# Changes to a nanobody directed against RecR

The starting design was a 124-residue nanobody (VHH), modelled with all three complementarity-determining regions (CDRs) against a largely helical patch of the bacterial recombination protein RecR. All structures and outcomes here were computed rather than measured, so each effect on binding is a prediction.

Target sequence: MVMVVEEPMDVVAFERGKKYQGVYHVLHGRISPLENIGPDELFINELLSRVKNTKEIIIATNPTMEGEATALYLNKKIKDLPAGRQVKISRLGMGIPTGADLDYADDMTLTQALEGRREI

Starting nanobody: QVQLVESGGGLVQAGDSLTLSCAASGRTPFFYNTGWFRQHPGKEREFVASISWIDDSTYYADSVKGRFTISRDDVKNMVYLQMNSLKPEDTAVYYCAAGLTLRGPRDEEGYDYWGQGTQVTVSS

Backbone model:
Amino acid sequence: MVMVVEEPMDVVAFERGKKYQGVYHVLHGRISPLENIGPDELFINELLSRVKNTKEIIIATNPTMEGEATALYLNKKIKDLPAGRQVKISRLGMGIPTGADLDYADDMTLTQALEGRREI
Amino acid sequence: QVQLVESGGGLVQAGDSLTLSCAASGRTPFFYNTGWFRQHPGKEREFVASISWIDDSTYYADSVKGRFTISRDDVKNMVYLQMNSLKPEDTAVYYCAAGLTLRGPRDEEGYDYWGQGTQVTVSS
């Protein structure tokens, strides 16, 4: 089980809740046209190399326009891989306010978002 | 600062094909969507087709579905509109547009940059 986050500090937020038992993948950014940040700026290829050995990928990018665009992009790229048909892809669940960074959410809110994640 | 430039327009006969190209010049951001709109003489601009740079989703106006194909080339940063089985009612100025938001790919309000347009004339 791999949880995909935008920044290293997002790992700290989820580890504080002590509910998640899997490993992380840090993108070190998000797709942002306004900031001229495209997919090639992110650690996406490294994530794609891990898909064949992964049962579930949880896309935990922020619930922002950029985070949702990044989630859509990842979903497409994973599903285009030969191994991508065997992996479950989930998006972080409800309870995190639109536009909020994960660093602002409290432990209960992050736990509820993880438990309420939806397969996409 | 960003300029979208259409090319490939011209005069053709009904049943012919044309390919329109859209190039971005200057310091171009990563766009969410690129689309084609057209304006008939004396009418408002209407949606033709769009493609997402995020997941390659495509959208078409009903009047062109099955005849037109939108595609993109990541290496050249180009978007193409292949127009087949052209009809006189396809005569219009065709505009390339690009957007920085995920708002409706069919709506003009979702597009922030516009080209100058290229004329397509289809004679009977």

Numbering is sequential along each chain and follows no antibody scheme. In CDR1, F30 lay against target I31, P33, G38 and P39 and made a backbone hydrogen bond to target N36, while Y32 met target P33, M65 and A69. In CDR2, I54 touched target I31, A69, L72 and Y73, and D55 rested against target K76. From CDR3, L100 reached target P33 and L34, and L102 target M65 and A69.

Every change was made in the nanobody. Each mutant was built from, and compared with, the best design up to that point, termed the parent.

## Y32F, W53S, T101S and E108P

Of the residues changed, Y32 touched target P33, M65 and A69, T101 grazed target M65, and W53 and E108 made no consistent contact. Placed in the parent, these changes shifted predicted binding unfavorably. The mutant could not be positioned reliably, and no single change could be blamed.

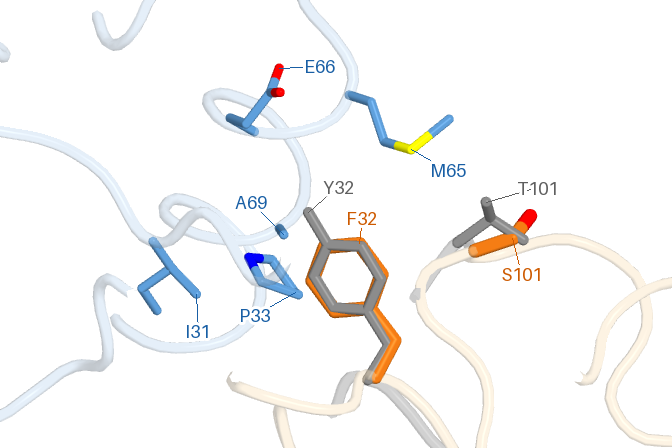
Y32F and T101S overlaid on the parent's pose, with old side chains gray, new ones orange, and target residues including P33, M65 and A69 blue. In every panel, a dashed line is a polar contact in that particular model; the text follows the consensus of the predictions, so the two can differ.

## Y32M

Flexible methionine replaced the ring that lay against target P33, M65 and A69. Predicted affinity declined from that of the parent. No dependable pose emerged, but a hydrophobic chain alone was apparently no substitute for tyrosine.

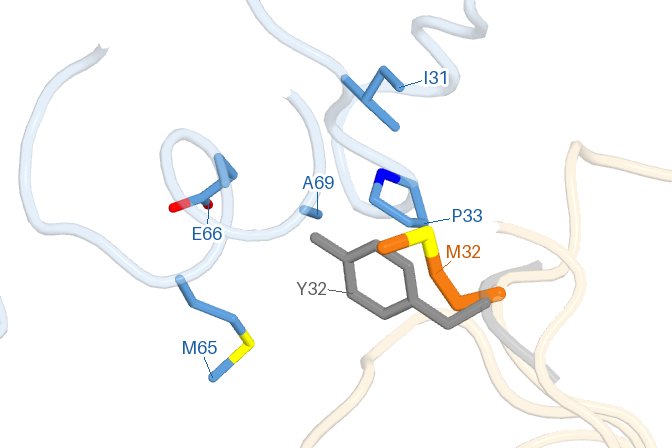
Y32M beside target I31, P33, M65 and A69.

## Y32F

This change removed only the hydroxyl from the same tyrosine, keeping the ring that met target P33, M65 and A69. The prediction was that binding deteriorated, and the mutant's placement was uncertain. This suggested a role for the hydroxyl, although the starting contacts did not reveal one.

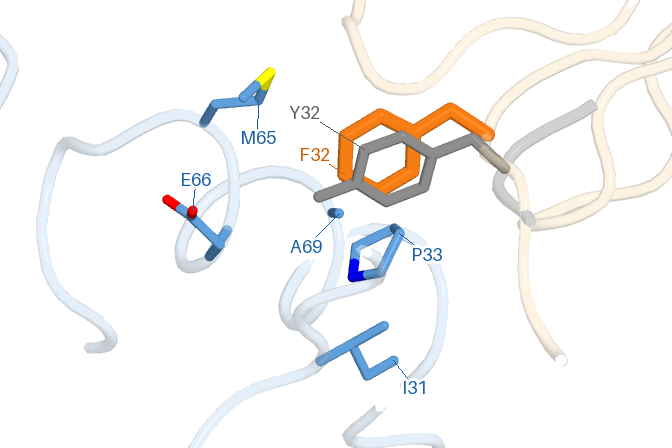
Y32F beside target I31, P33, M65 and A69.

## R103Y

R103, in CDR3, had no consistent contact with the target and was changed to tyrosine. On computation, the mutant looked like a better binder. Y103 settled against target M65, while F30 lost its backbone hydrogen bond to target N36. An aromatic ring suits methionine's nonpolar, polarizable side chain, and this contact probably outweighed the lost bond. The mutant became the parent.

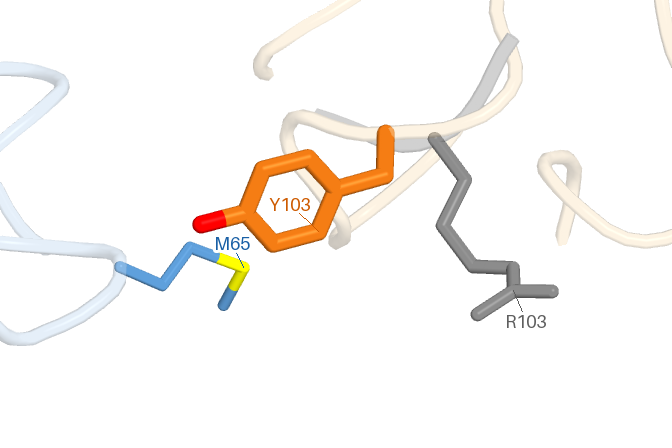
R103Y beside target M65.

## Y32M in the Y103 parent

Methionine again replaced Y32, which still touched target P33, M65 and A69. The model estimated that binding was greatly diminished. No reliable pose was found, so the added contact at Y103 seemingly could not compensate for losing Y32.

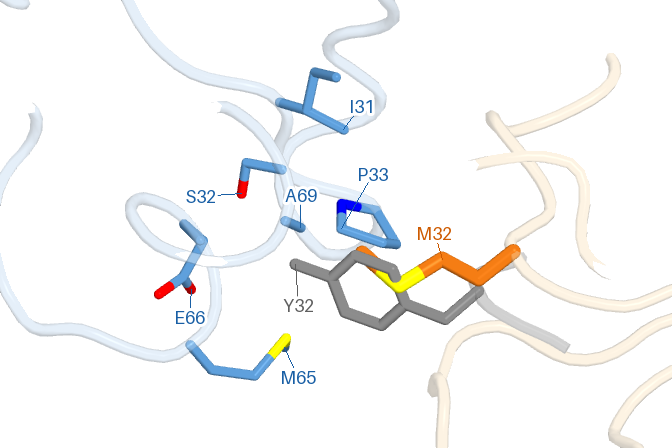
Y32M with target I31, S32, P33, M65 and A69.

## D55L

D55, the CDR2 residue lying against target K76, became leucine. In the parent, this change shifted predicted binding sharply for the worse. With no trustworthy pose, the reason could only be inferred: leucine resembles aspartate in shape but offers nothing polar to a lysine's charged tip or the surrounding water.

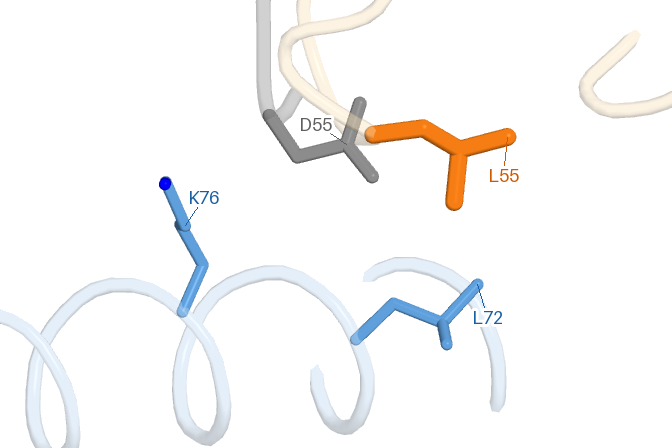
D55L near target L72 and K76.

## L100F and L102F

Phenylalanine replaced two CDR3 leucines: L100, which touched target P33 and L34, and L102, which in this parent touched target M65, E68, A69 and L72. Computed affinity fell below the parent's. F100 kept the same partners, F102 lost target E68, and Y32 gained a hydrogen bond to the backbone of target I31. The larger rings reached no new residues, and one or both may have fitted less well than leucine.

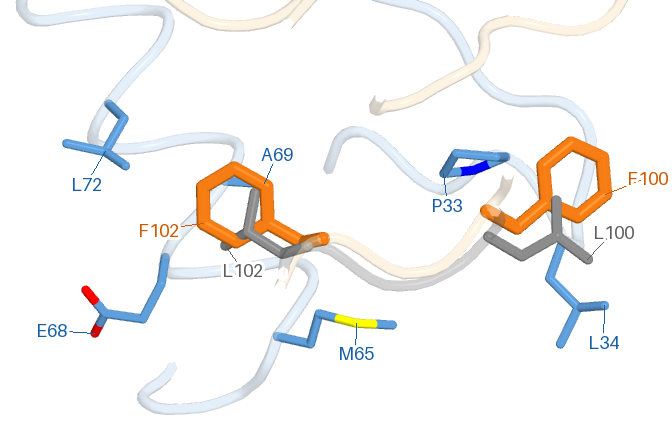
L100F and L102F with target P33, L34, M65, E68, A69 and L72.

## T101S and G110K

Both changes lay in CDR3, where T101 only brushed target M65 and G110 had no regular partner. Predicted binding improved. S101 still brushed M65 and K110 made no lasting contact, so the contacts did not explain the gain. An effect on loop shape or charge was possible, but neither change was tested alone. Both were carried forward in the new parent.

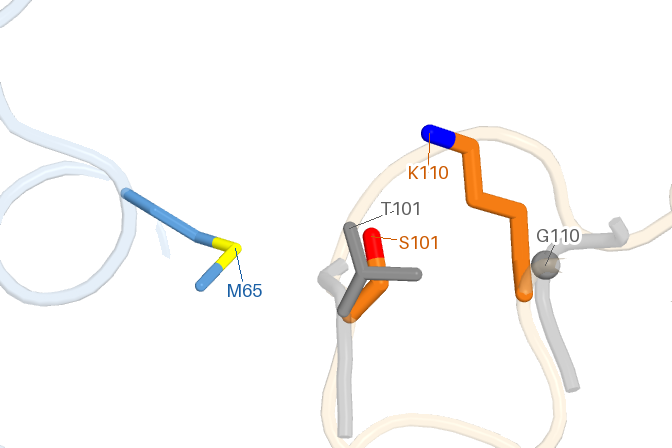
T101S and G110K, shown with target M65.

## D55N

The aspartate against target K76 was exchanged for its neutral amide. In the model, this made little difference to binding, and the parent was retained. N55 kept the contact with K76. Taken with D55L, this suggested that the position needed polarity rather than a negative charge.

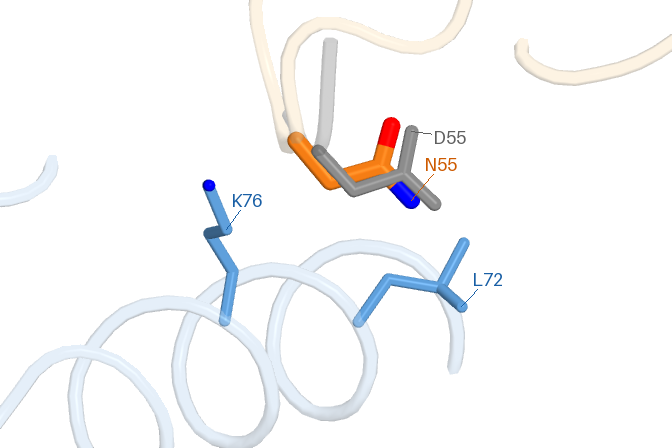
D55N near target L72 and K76.

## Y32W and L102K

In this parent, Y32 hydrogen-bonded to the backbone of target I31 and touched target P33, M65 and A69, while L102 met target M65, E68, A69 and L72. The two changes were estimated to weaken binding severely, and no convincing pose remained. Tryptophan may have crowded the tyrosine's site, or lysine may have brought charge onto a mostly nonpolar surface; the effects could not be separated.

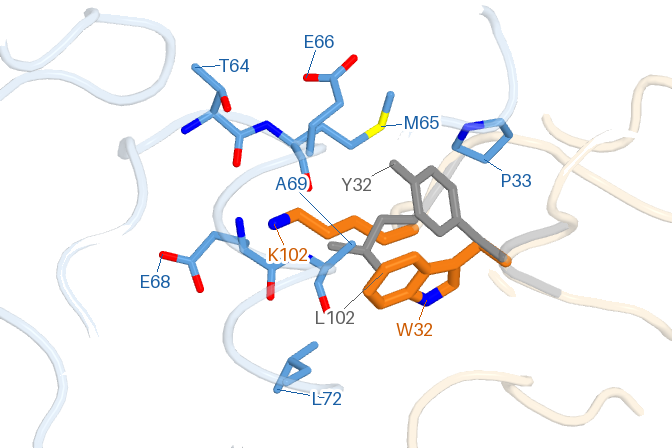
Y32W and L102K overlaid on the parent's pose, with target P33, M65, E68, A69 and L72.

## W53G, I54L, D55N and T58I

These changes all fell in CDR2. I54 had touched target I31, A69, L72 and Y73, and D55 target K76, whereas W53 and T58 had no stable contacts. Introduced into the parent, the set shifted predicted binding favorably.

L54 kept target I31, A69 and Y73 but lost L72, N55 stayed against target K76, and I58 found no regular partner. G53 lightly touched target Y73, and F30 gained a contact with that same ring. Removing the bulky tryptophan may have let the loops settle around Y73, though no individual change could be credited, and D55N alone had been neutral. All four passed into the new parent.

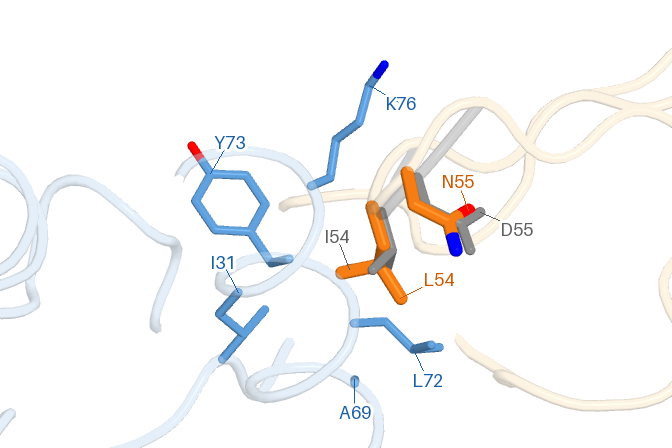
I54L and D55N with target I31, A69, L72, Y73 and K76.

## Y32I

Isoleucine replaced the tyrosine that bonded to the target I31 backbone and lay against target P33, M65 and A69. Modelled affinity dropped relative to the parent. I32 retained only target P33. F30 gained target G38, but P29 lost target P33, L54 lost target Y73 and L102 lost target A69. The short, branched side chain could not form the hydrogen bond, and the wider losses suggested that tyrosine helped seat all three loops.

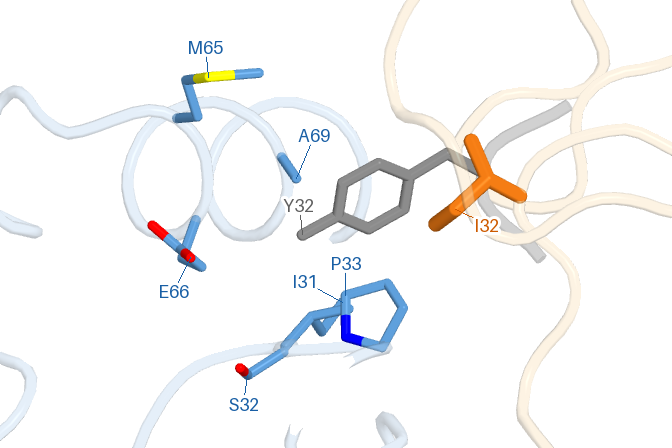
Y32I with target I31, P33, M65 and A69.

## G53R, L54I, N55D and Y103R

This mutant placed arginine at G53, which skimmed target Y73, and restored three starting residues. Of those replaced, L54 had touched target I31, A69 and Y73, N55 target K76, and Y103 target M65. Predicted binding deteriorated greatly.

R103 had no lasting hold on target M65, R53 still only skimmed Y73, and I54 regained target L72. D55 made only glancing contact with target L72 and K76, while D56 came against K76. F30 exchanged target Y73 for G38. Given the earlier R103Y result, losing the ring on M65 probably contributed, although the other changes may have shared in the decline.

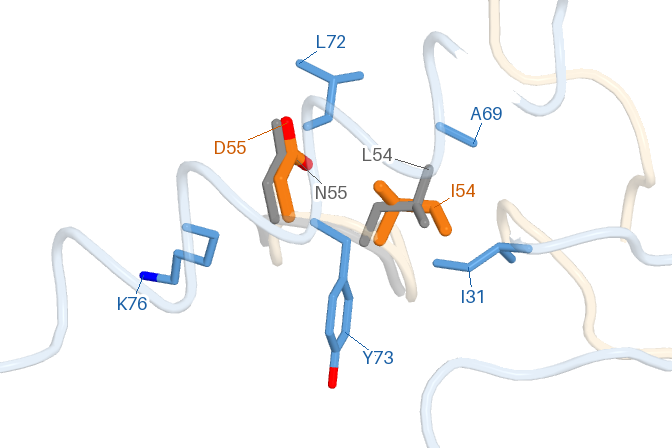
L54I and N55D with target I31, A69, L72, Y73 and K76.

## T28I and Y32F

In CDR1, T28 grazed target N36, and Y32 held its bond to the target I31 backbone alongside target P33, M65 and A69. Computationally, the mutant looked like a much poorer binder, and its position could not be established. Phenylalanine cannot make that bond, a likely cause since Y32F had also been unfavorable alone. The contribution of T28I was unknown.

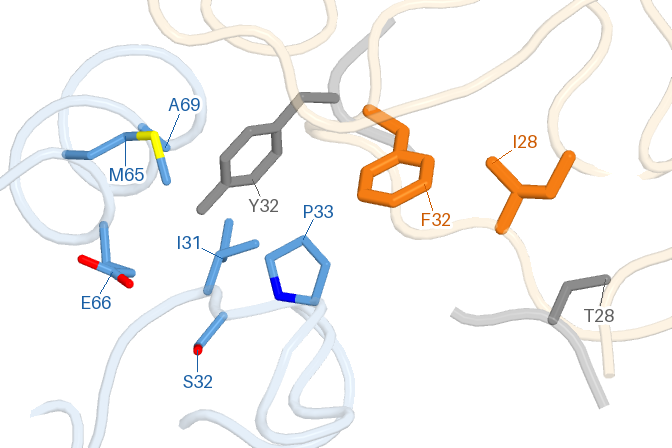
T28I and Y32F overlaid on the parent's pose, with target I31, P33, M65 and A69.

## F30I, L54G, D56E and L100R

These changes spanned all three loops. F30 had touched target I31, P39 and Y73, L54 target I31, A69 and Y73, and L100 target P33; D56 just reached target K76. The model estimated a large loss of binding and gave no secure pose. Three hydrophobic residues had been shrunk, stripped of a side chain or replaced by a charged one, which together plausibly undermined the nonpolar interface.

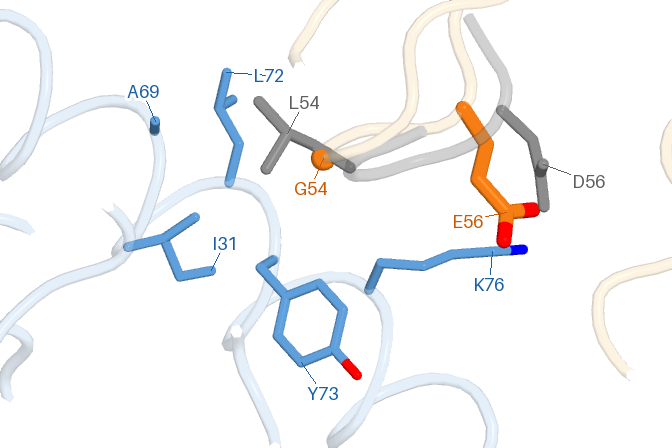
L54G and D56E overlaid on the parent's pose, with target I31, A69, Y73 and K76.

## Y32T, L54Y, N55L and L102I

In the parent, Y32 bonded to target I31 and met target P33, M65 and A69, while L54 touched target I31, A69 and Y73. N55 lay against target K76, and L102 against target M65, E68 and A69. Together, the changes shifted predicted binding far in the unfavorable direction, leaving no reliable pose. Losing Y32 and placing leucine at position 55 had each been unfavorable alone and probably contributed; L54Y and L102I could not be judged separately.

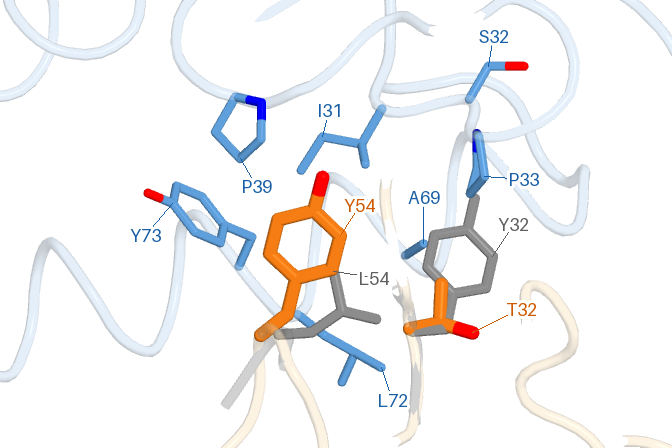
Y32T and L54Y overlaid on the parent's pose, with target I31, P33, P39, A69, L72 and Y73.

## The combined changes

The best design overall was the mutant that added W53G, I54L, D55N and T58I to the earlier R103Y, T101S and G110K. It was predicted to bind far better than the starting design, and its interface was modelled with confidence.

Final nanobody: QVQLVESGGGLVQAGDSLTLSCAASGRTPFFYNTGWFRQHPGKEREFVASISGLNDSIYYADSVKGRFTISRDDVKNMVYLQMNSLKPEDTAVYYCAAGLSLYGPRDEEKYDYWGQGTQVTVSS

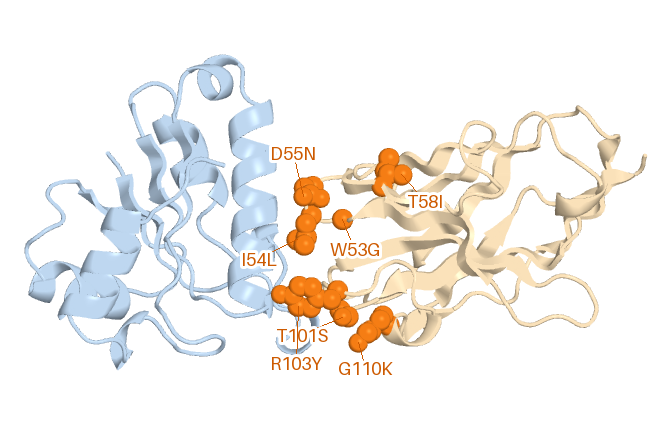
The final complex, with the target pale blue, the nanobody pale orange, and side chains that differ from the start as orange spheres.

For this face of RecR, the predictions favored a mainly hydrophobic interface built around nanobody Y32, with its ring against target P33, M65 and A69 and its hydroxyl bonded to the target I31 backbone. They also favored tyrosine over arginine at position 103, against target M65, and a small polar residue, aspartate or asparagine, at position 55 beside target K76.

Nonpolar residues carried the rest of the interface, although none was changed in isolation. F30 covered target I31, P39 and Y73, and leucine or isoleucine at position 54 covered target I31, A69 and Y73. P29 and L100 met target P33, and L102 lay along target M65, E68 and A69.

The predictions disfavored every mutant that replaced Y32, even with phenylalanine, as well as leucine at position 55. With less certainty, because the changes came in groups, they also argued against enlarging or charging the leucines at positions 100 and 102, and against trimming the hydrophobic side chains at positions 30 and 54.